User: The target is a transglutaminase domain-containing protein from Leptospira.

Target sequence: MNETFFLPWPYKLTAKELIDYEETVSHVYRLARTWFTDLLDNNKFGIRLAALSPEEFFAFVRSQEYVKDPDRIEFLNRPRISIALAGTGHPFDCDDRTILSLSYFMLQNYMNKIFGKPRLYDYRVLVVGRFADPHHIYIEYKKTDSIKWIPFDPTYPHNEYGVAPFVPGFIRYFYD

Starting minibinder: ELPLFKYLPKVLDFLENDKEGDPDDNKEIARKLIELYKKYKNGEFTPDDDEELVSLIKRAFRKAAKKYERWLRRNQ

Computed backbone of the complex, before any changes:
């Protein structure tokens, strides 16, 4: 049976699990680590998304319609599902965009690795909130030889490449 | 500028140095990629050329992935 016949349904979390951001981050990393090659093999774009620069990829993801998860259910989509269902009303929120963004940078490192070239990027997940309570997730990345982390949050149309979405009152960093 | 051409140096370098692969197939892929790049630079690049570019880059990626997987097995 080929991969197209069996599409893993989005990983779902209960409302209680939405409060446990450490578990959410763990699933985000696991899905990106497992499925980042979806960016080479998807129905809409084939390998073309993998060839974009970070800023171009940011613009692509940001341009897709934001669709909130249903109440009390968190959908965590692998990249192939997010790509296939973008614009159809299927959930595509900050968690899914974080999975997609991580997948992009993981793929760049992987492609260099298989061609015998050095790793390009470091990345980290940020869990943030405007006040004391976390309510948002995104990533930062940097070139391996740089000390400057670049915010990468393509969640909303007004978010800018390289700019944090807001000044956080809550922030936590997670490494893979 | 077509984004896929940014991979061209890495792919050509891999194909030239891939001792374990099929040398005739590697040469053919490299030749075709160079021809496509020349067509692009000359303004002669067509939609059919774009699809061939995608196909050739994917073939090179698969070769590199297989070589890397063999290396992992030997070096674990």
């Amino acid at each position: 049976m080929n991969e197209t016949f069996f599409l893993p349904w989005p990983y779902k979390l209960t409302a209680k699990e939405l409060i446990d951001y450490e578990e959410t981050v763990s699933h985000v990393y696991r899905l990106a680590r497992t499925w980042f090659t979806d960016l080479l093999d998807n129905n809409k774009f084939g390998i073309r998304l993998a060839a974009l620069s970070p800023e171009e990829f940011f613009a692509f993801v940001r341009s897709q319609e934001y669709v909130k998860d249903p109440d009390r259910i968190e959908f965590l989509n692998r990249p192939r599902i997010s790509i296939a269902l973008a614009g159809t009303g299927h959930p595509f929120d900050c968690d899914d965009r974080t999975i997609l963004s991580l997948s992009y940078f993981m793929l760049q490192n992987y492609m260099n690795k298989i061609f015998g070239k050095p790793r390009l990027y470091d990345y980290r997940v940020l869990v943030v909130g405007r006040f004391a309570d976390p309510h948002h997730i995104y990533i930062e990345y940097k070139k391996t030889d740089s000390i400057k982390w670049i915010p990468f949050d393509p969640t909303y149309p007004h978010n800018e490449y390289g700019v944090a979405p807001f000044v956080p009152g809550f922030i936590r960093y997670f490494y893979d | 500028e077509l984004p896929l051409f940014k991979y061209l140096p890495k792919v050509l370098d891999f194909l030239e140095n891939d001792k374990e692969g099929d040398p005739d197939d590697n040469k053919e892929i490299a030749r075709k990629l160079i021809e496509l790049y020349k067509k692009y630079k000359n303004g002669e690049f067509t939609p059919d050329d774009d699809e061939e570019l995608v196909s050739l880059i994917k073939r090179a990626f698969r070769k590199a992935a297989k070589k890397y997987e063999r290396w992992l097995r030997r070096n674990q």

All the structures and binding effects discussed here are computed predictions, not measurements. Is the binder change K10Y harmful or helpful?

Model: Helpful, apparently, with a large gain in predicted binding. The starting design has no reliable binding pose, whereas the mutant settles with Y10, in helix 1, against the target's N112, F115 and K117. An aromatic ring probably suits this patch better than a flexible lysine, which the target's K117 could also repel. K10Y is kept, and this mutant becomes the reference, the best design so far and the basis for the next change.

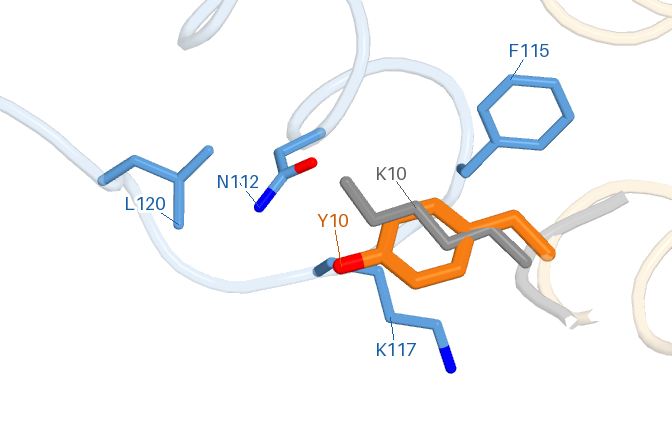
K10Y, with the old side chain in gray, the new one in orange and target residues N112, F115, K117 and L120 in blue. Each close-up shows one of several predicted models, with close polar atoms joined by dashes; the discussion ignores those that don't recur across predictions.

User: Would one expect the Y7M mutant to bind less well than the reference?

Model: Yes, much weaker binding is predicted. Y7, in helix 1, hydrogen bonds to the backbone of target A50 and rests on target A51. With methionine there, the binder cannot be placed with confidence. Both the hydroxyl and the rigid ring are gone, and this mutant does not separate their roles.

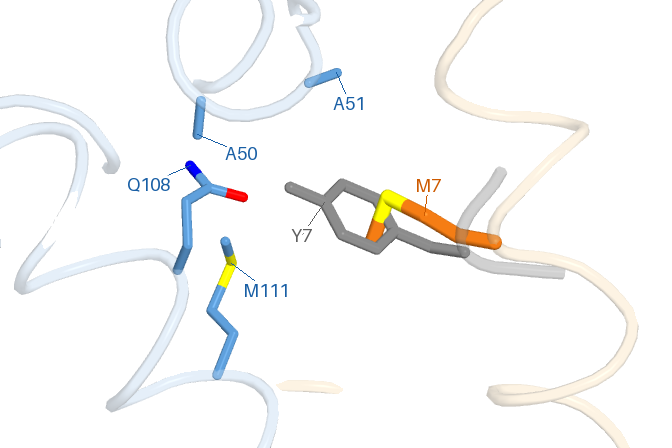
Y7M laid onto the reference pose, with target residues A50, A51, Q108 and M111.

User: Does binding get worse or better with F61M?

Model: Better, most likely, according to the prediction. Position 61, in helix 3, meets the target's hydrophobic L40, M111 and F115 with either side chain, so the contacts alone do not explain the gain. Flexible methionine may adapt to that surface more easily than a rigid ring. F61M joins K10Y in the reference.

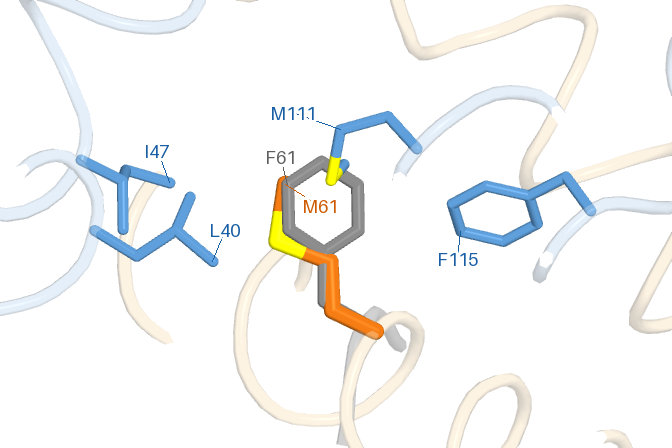
F61M with target residues L40, I47, M111 and F115.

User: Is complex formation favored or disfavored by A65L?

Model: Disfavored, in the model. A65, in helix 3, sits against target I114, while leucine only grazes that residue and target Y110. The binder's neighboring A64 also loses contact with I114, and its L4 shifts from target A51 to R48. The larger side chain may prop the helix away from the surface.

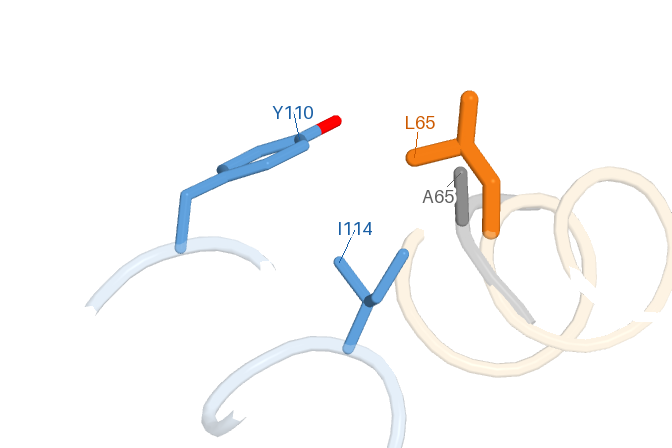
A65L with target residues Y110 and I114.

User: If Y10S were made, would you call the result a stronger or weaker binder?

Model: Weaker, according to the prediction. In the current reference, Y10 hydrogen bonds to target N112 and lies against N112, F115 and K117. Serine keeps only the F115 contact, and the salt bridge from binder E51 to target R48 also disappears. A hydroxyl on so short a side chain seems unable to replace tyrosine's reach and surface.

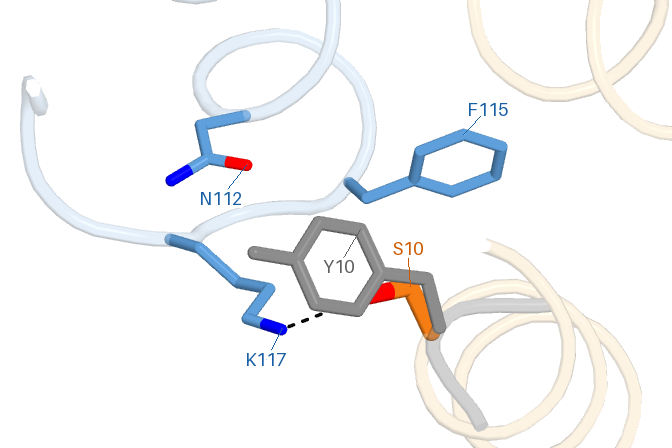
Y10S with target residues N112, F115 and K117.

User: Is Y7F harmful or helpful?

Model: Harmful, apparently, for predicted binding. Phenylalanine still contacts the target's A50, A51 and M111, but it cannot hydrogen bond to the A50 backbone. Elsewhere, binder M61 loses target M111, and binder L4 trades target A51 for R48. Since the ring is preserved, the result suggests that the tyrosine hydroxyl itself helps position the binder.

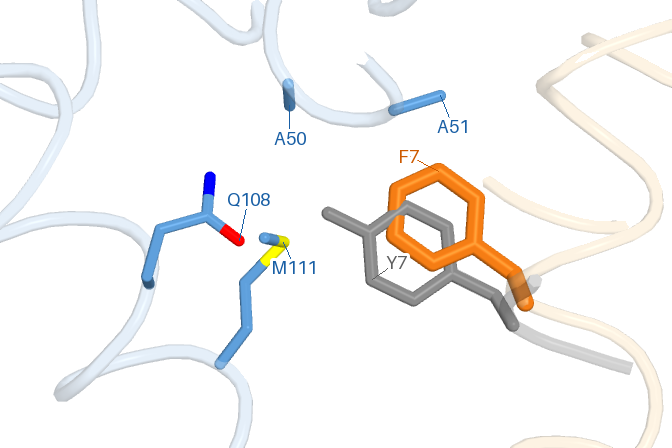
Y7F with target residues A50, A51, Q108 and M111.

User: Would one expect Y68N to bind less well than the reference?

Model: Yes, weaker binding is expected. Y68, in helix 3, lies on the target's K113 and I114, which asparagine hardly reaches. A broad ring can cover isoleucine and the hydrocarbon part of lysine, and a short polar amide is probably a poor substitute.

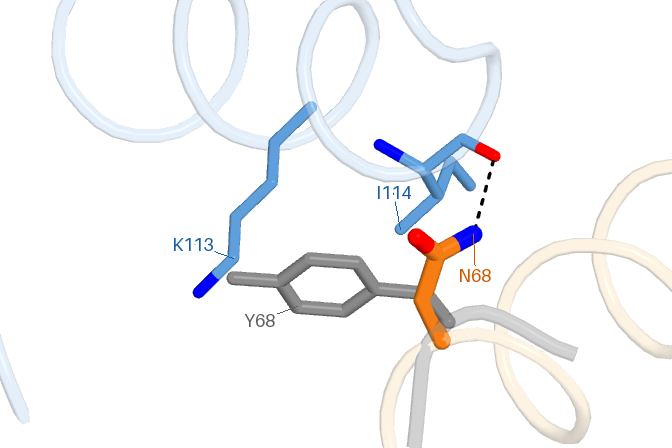
Y68N with target residues K113 and I114.

User: Can you tell me whether binding gets worse or better with D50Y?

Model: Much worse, the prediction says. D50, in helix 3, forms a salt bridge with target R48, and the tyrosine mutant has no dependable pose. The change removes a negative charge that complements the arginine and adds considerable bulk, and either could contribute.

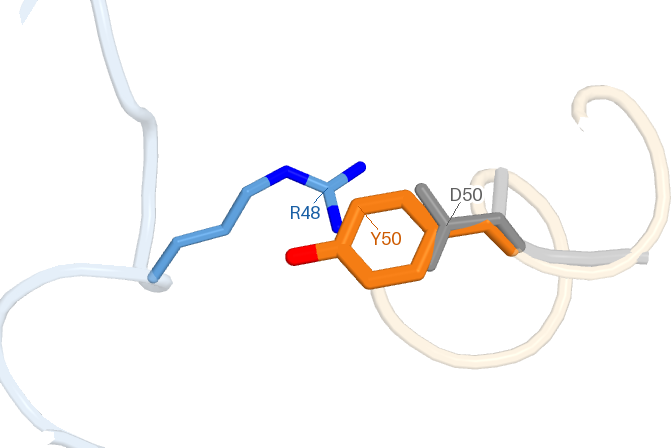
D50Y laid onto the reference pose, with target residue R48.

User: Does A64I favor or disfavor complex formation?

Model: It is predicted to disfavor it strongly. A64, in helix 3, nestles against the target's I114 and F115, and with isoleucine no convincing complex emerges. Although the patch is hydrophobic, there may be room for little more than a methyl group.

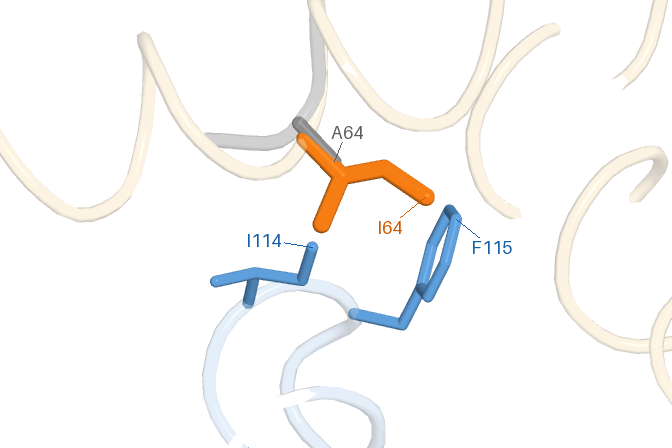
A64I laid onto the reference pose, with target residues I114 and F115.

User: Would you call the M61W mutant a stronger or weaker binder?

Model: Far weaker, by prediction. Methionine fits among the target's L40, M111 and F115, but tryptophan leaves the binder's placement uncertain. With phenylalanine also behind methionine, this site appears to prefer a pliable hydrophobic chain to a bulky ring.

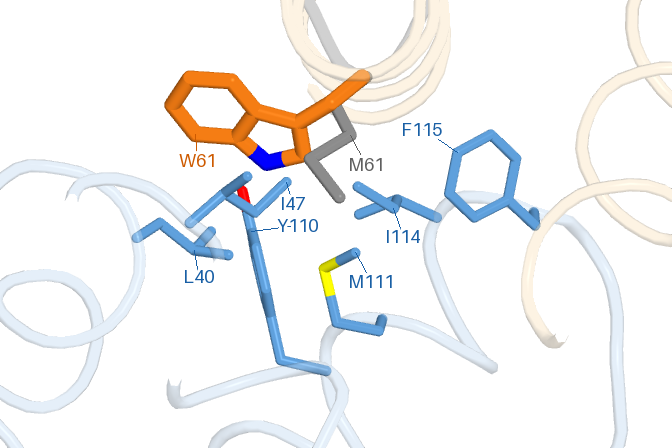
M61W with target residues L40, I47, Y110, M111, I114 and F115.

User: Is A64V harmful or helpful?

Model: Harmful, apparently, and the computed loss is large. Alanine's contacts with target I114 and F115 again give way to an unresolved pose. Valine is smaller than isoleucine, so even modest extra bulk may be too much. Both also branch close to the backbone, which suits a helix less well than alanine does.

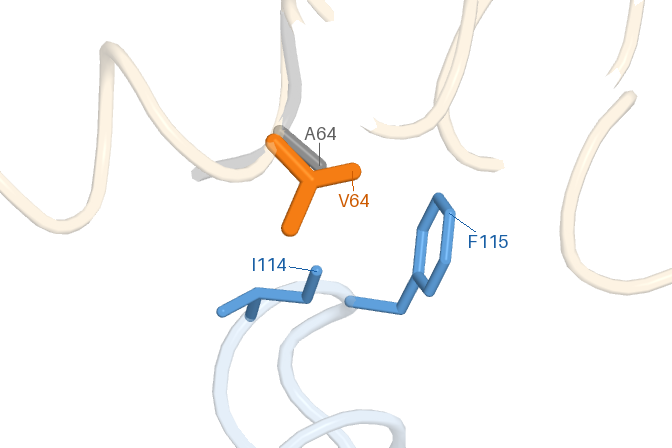
A64V laid onto the reference pose, with target residues I114 and F115.

User: Is the V54A mutant expected to bind less well than the reference?

Model: No, much better binding is predicted. V54, in helix 3, contacts target I47, whereas alanine only brushes target R48, so the local contacts do not explain the gain. The binder's N-terminal loop rearranges, however: L2 gains target L52, L4 moves from target I47 and A51 to L40 and R48, and P3 leaves A51. The smaller residue may let the binder seat itself more favorably. V54A joins K10Y and F61M in the reference.

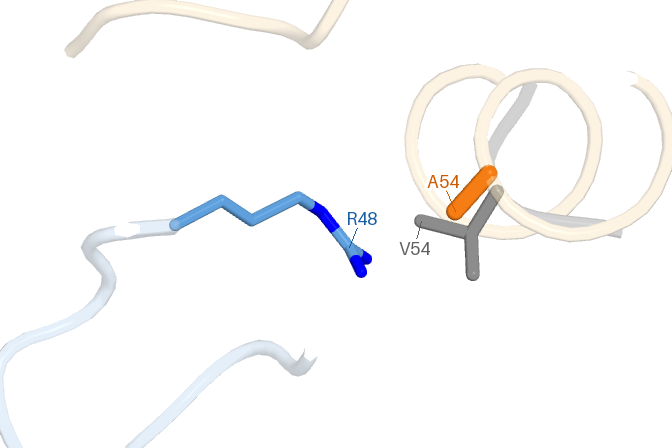
V54A, with the previous binder laid onto the new pose beside target residue R48.

User: Does binding get worse or better with A64R?

Model: Much worse, most likely, going by the prediction. Alanine is tucked against the target's I114 and F115, and with arginine the binder finds no reliable position. A long, charged side chain is probably a poor match for this snug hydrophobic spot. Like isoleucine and valine, it is larger than alanine, but it does not branch near the backbone, which points to size as the shared problem.

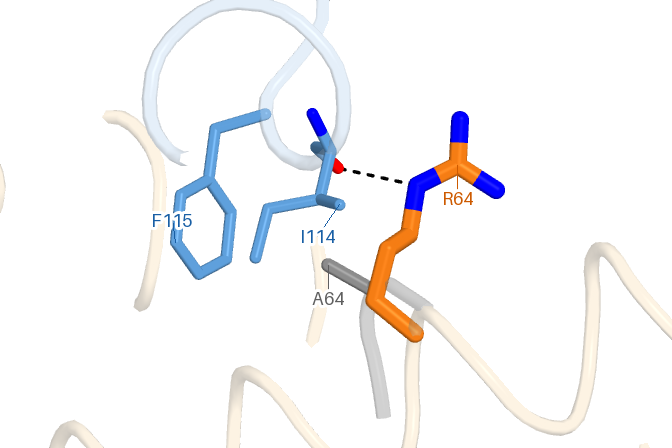
A64R with target residues I114 and F115.

User: Is complex formation favored or disfavored by A60G?

Model: Disfavored, as modeled. A60, in helix 3, touches target F115, and glycine scarcely does. The binder's L2 and L4 lose target L52 and L40, and its K6 loses a hydrogen bond to the target's A50 backbone. New contacts with target I47 and A51 do not appear to compensate. Glycine may cost both a useful methyl group and some helix stability.

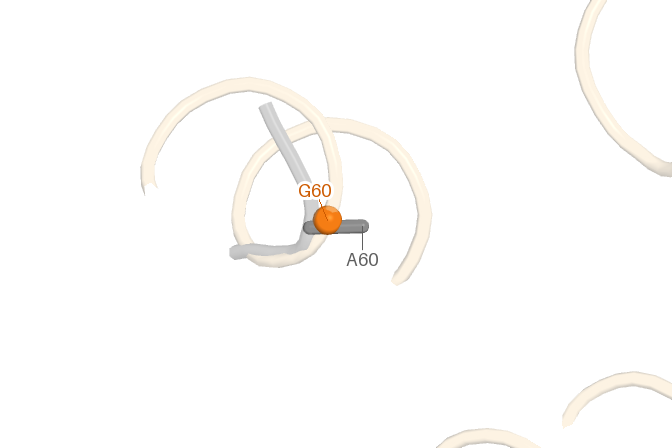
A60G, with the reference laid onto the mutant's pose and no target residue close enough to draw.

User: If D50E were made, would you expect a stronger or weaker binder?

Model: A much weaker one is predicted. Glutamate keeps the salt bridge with target R48, so charge alone seems insufficient. Binder P3 gains target A51, but the binder's L2, L4 and A60 lose target L52, L40 and F115, respectively. The longer side chain may maintain the bridge at the price of shifting the binder.

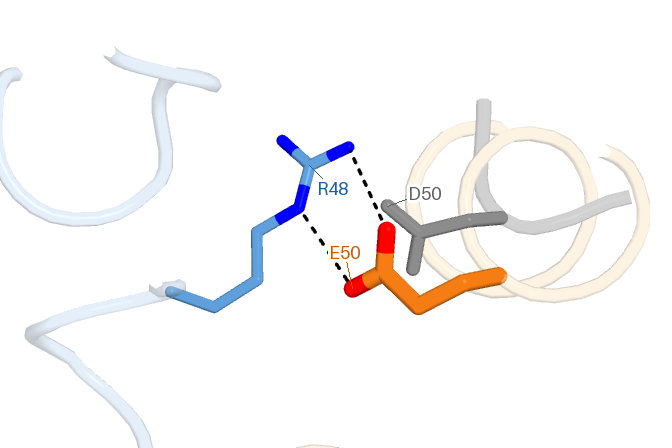
D50E with target residue R48.

User: Is Y68A harmful or helpful?

Model: Harmful, apparently, with a large drop in predicted binding. In this reference Y68 leans on target K113, while alanine contacts target I114 instead. The binder's N-terminal loop also gives up target L40, R48 and L52 and returns to I47 and A51. Together with Y68N, this suggests that a large side chain here helps hold the whole binder in position.

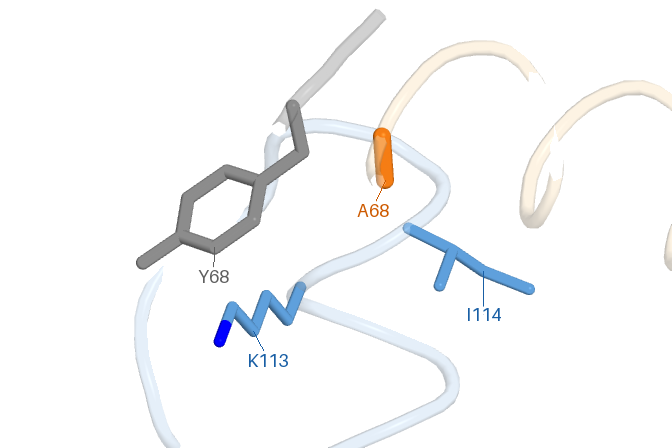
Y68A with target residues K113 and I114.

User: Would one expect the L4E mutant to bind less well than the reference?

Model: Yes, far weaker binding is predicted. L4, in the N-terminal loop, lies against the target's L40 and R48, and the glutamate mutant has no well-defined pose. Glutamate could in principle pair with the arginine, but nonpolar contact seems to matter more here.

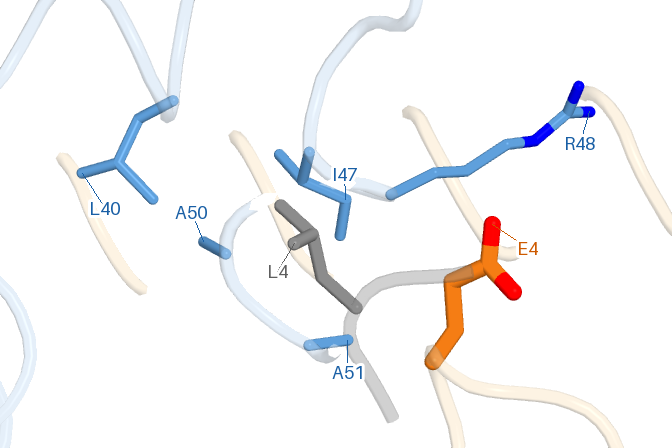
L4E with target residues L40, I47, R48, A50 and A51.

User: Which design is best overall?

Model: The one carrying K10Y, V54A and F61M, which is predicted to bind far better than the start and has a confidently modeled interface.

Its sequence: ELPLFKYLPYVLDFLENDKEGDPDDNKEIARKLIELYKKYKNGEFTPDDDEELASLIKRAMRKAAKKYERWLRRNQ

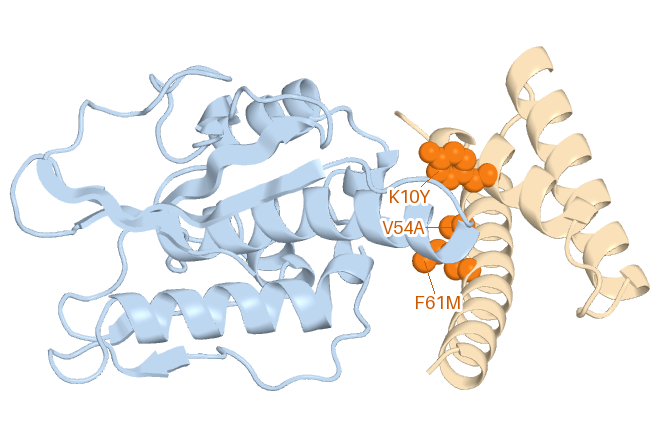
The final complex, with the target in pale blue, the binder in pale orange and the side chains that differ from the start as orange spheres.

User: What does this target want from a binder?

Model: The predictions favor close coverage of the target's hydrophobic M111, I114 and F115, with polar anchors around it. In binder helix 1, that means tyrosines at 7 and 10, each offering a ring and a hydrogen bond. In helix 3, they favor flexible methionine at 61, tyrosine at 68, aspartate at 50 to pair with target R48, and alanines at 54, 60, 64 and 65. Leucine at 4 holds the binder's loop against target L40 and R48.

They disfavor extra bulk at binder positions 54, 64 and 65, aromatic rings at 61, glycine at 60, smaller replacements for the three tyrosines and a negative charge at 4. At 50, even a longer side chain of the same charge is predicted to do much worse.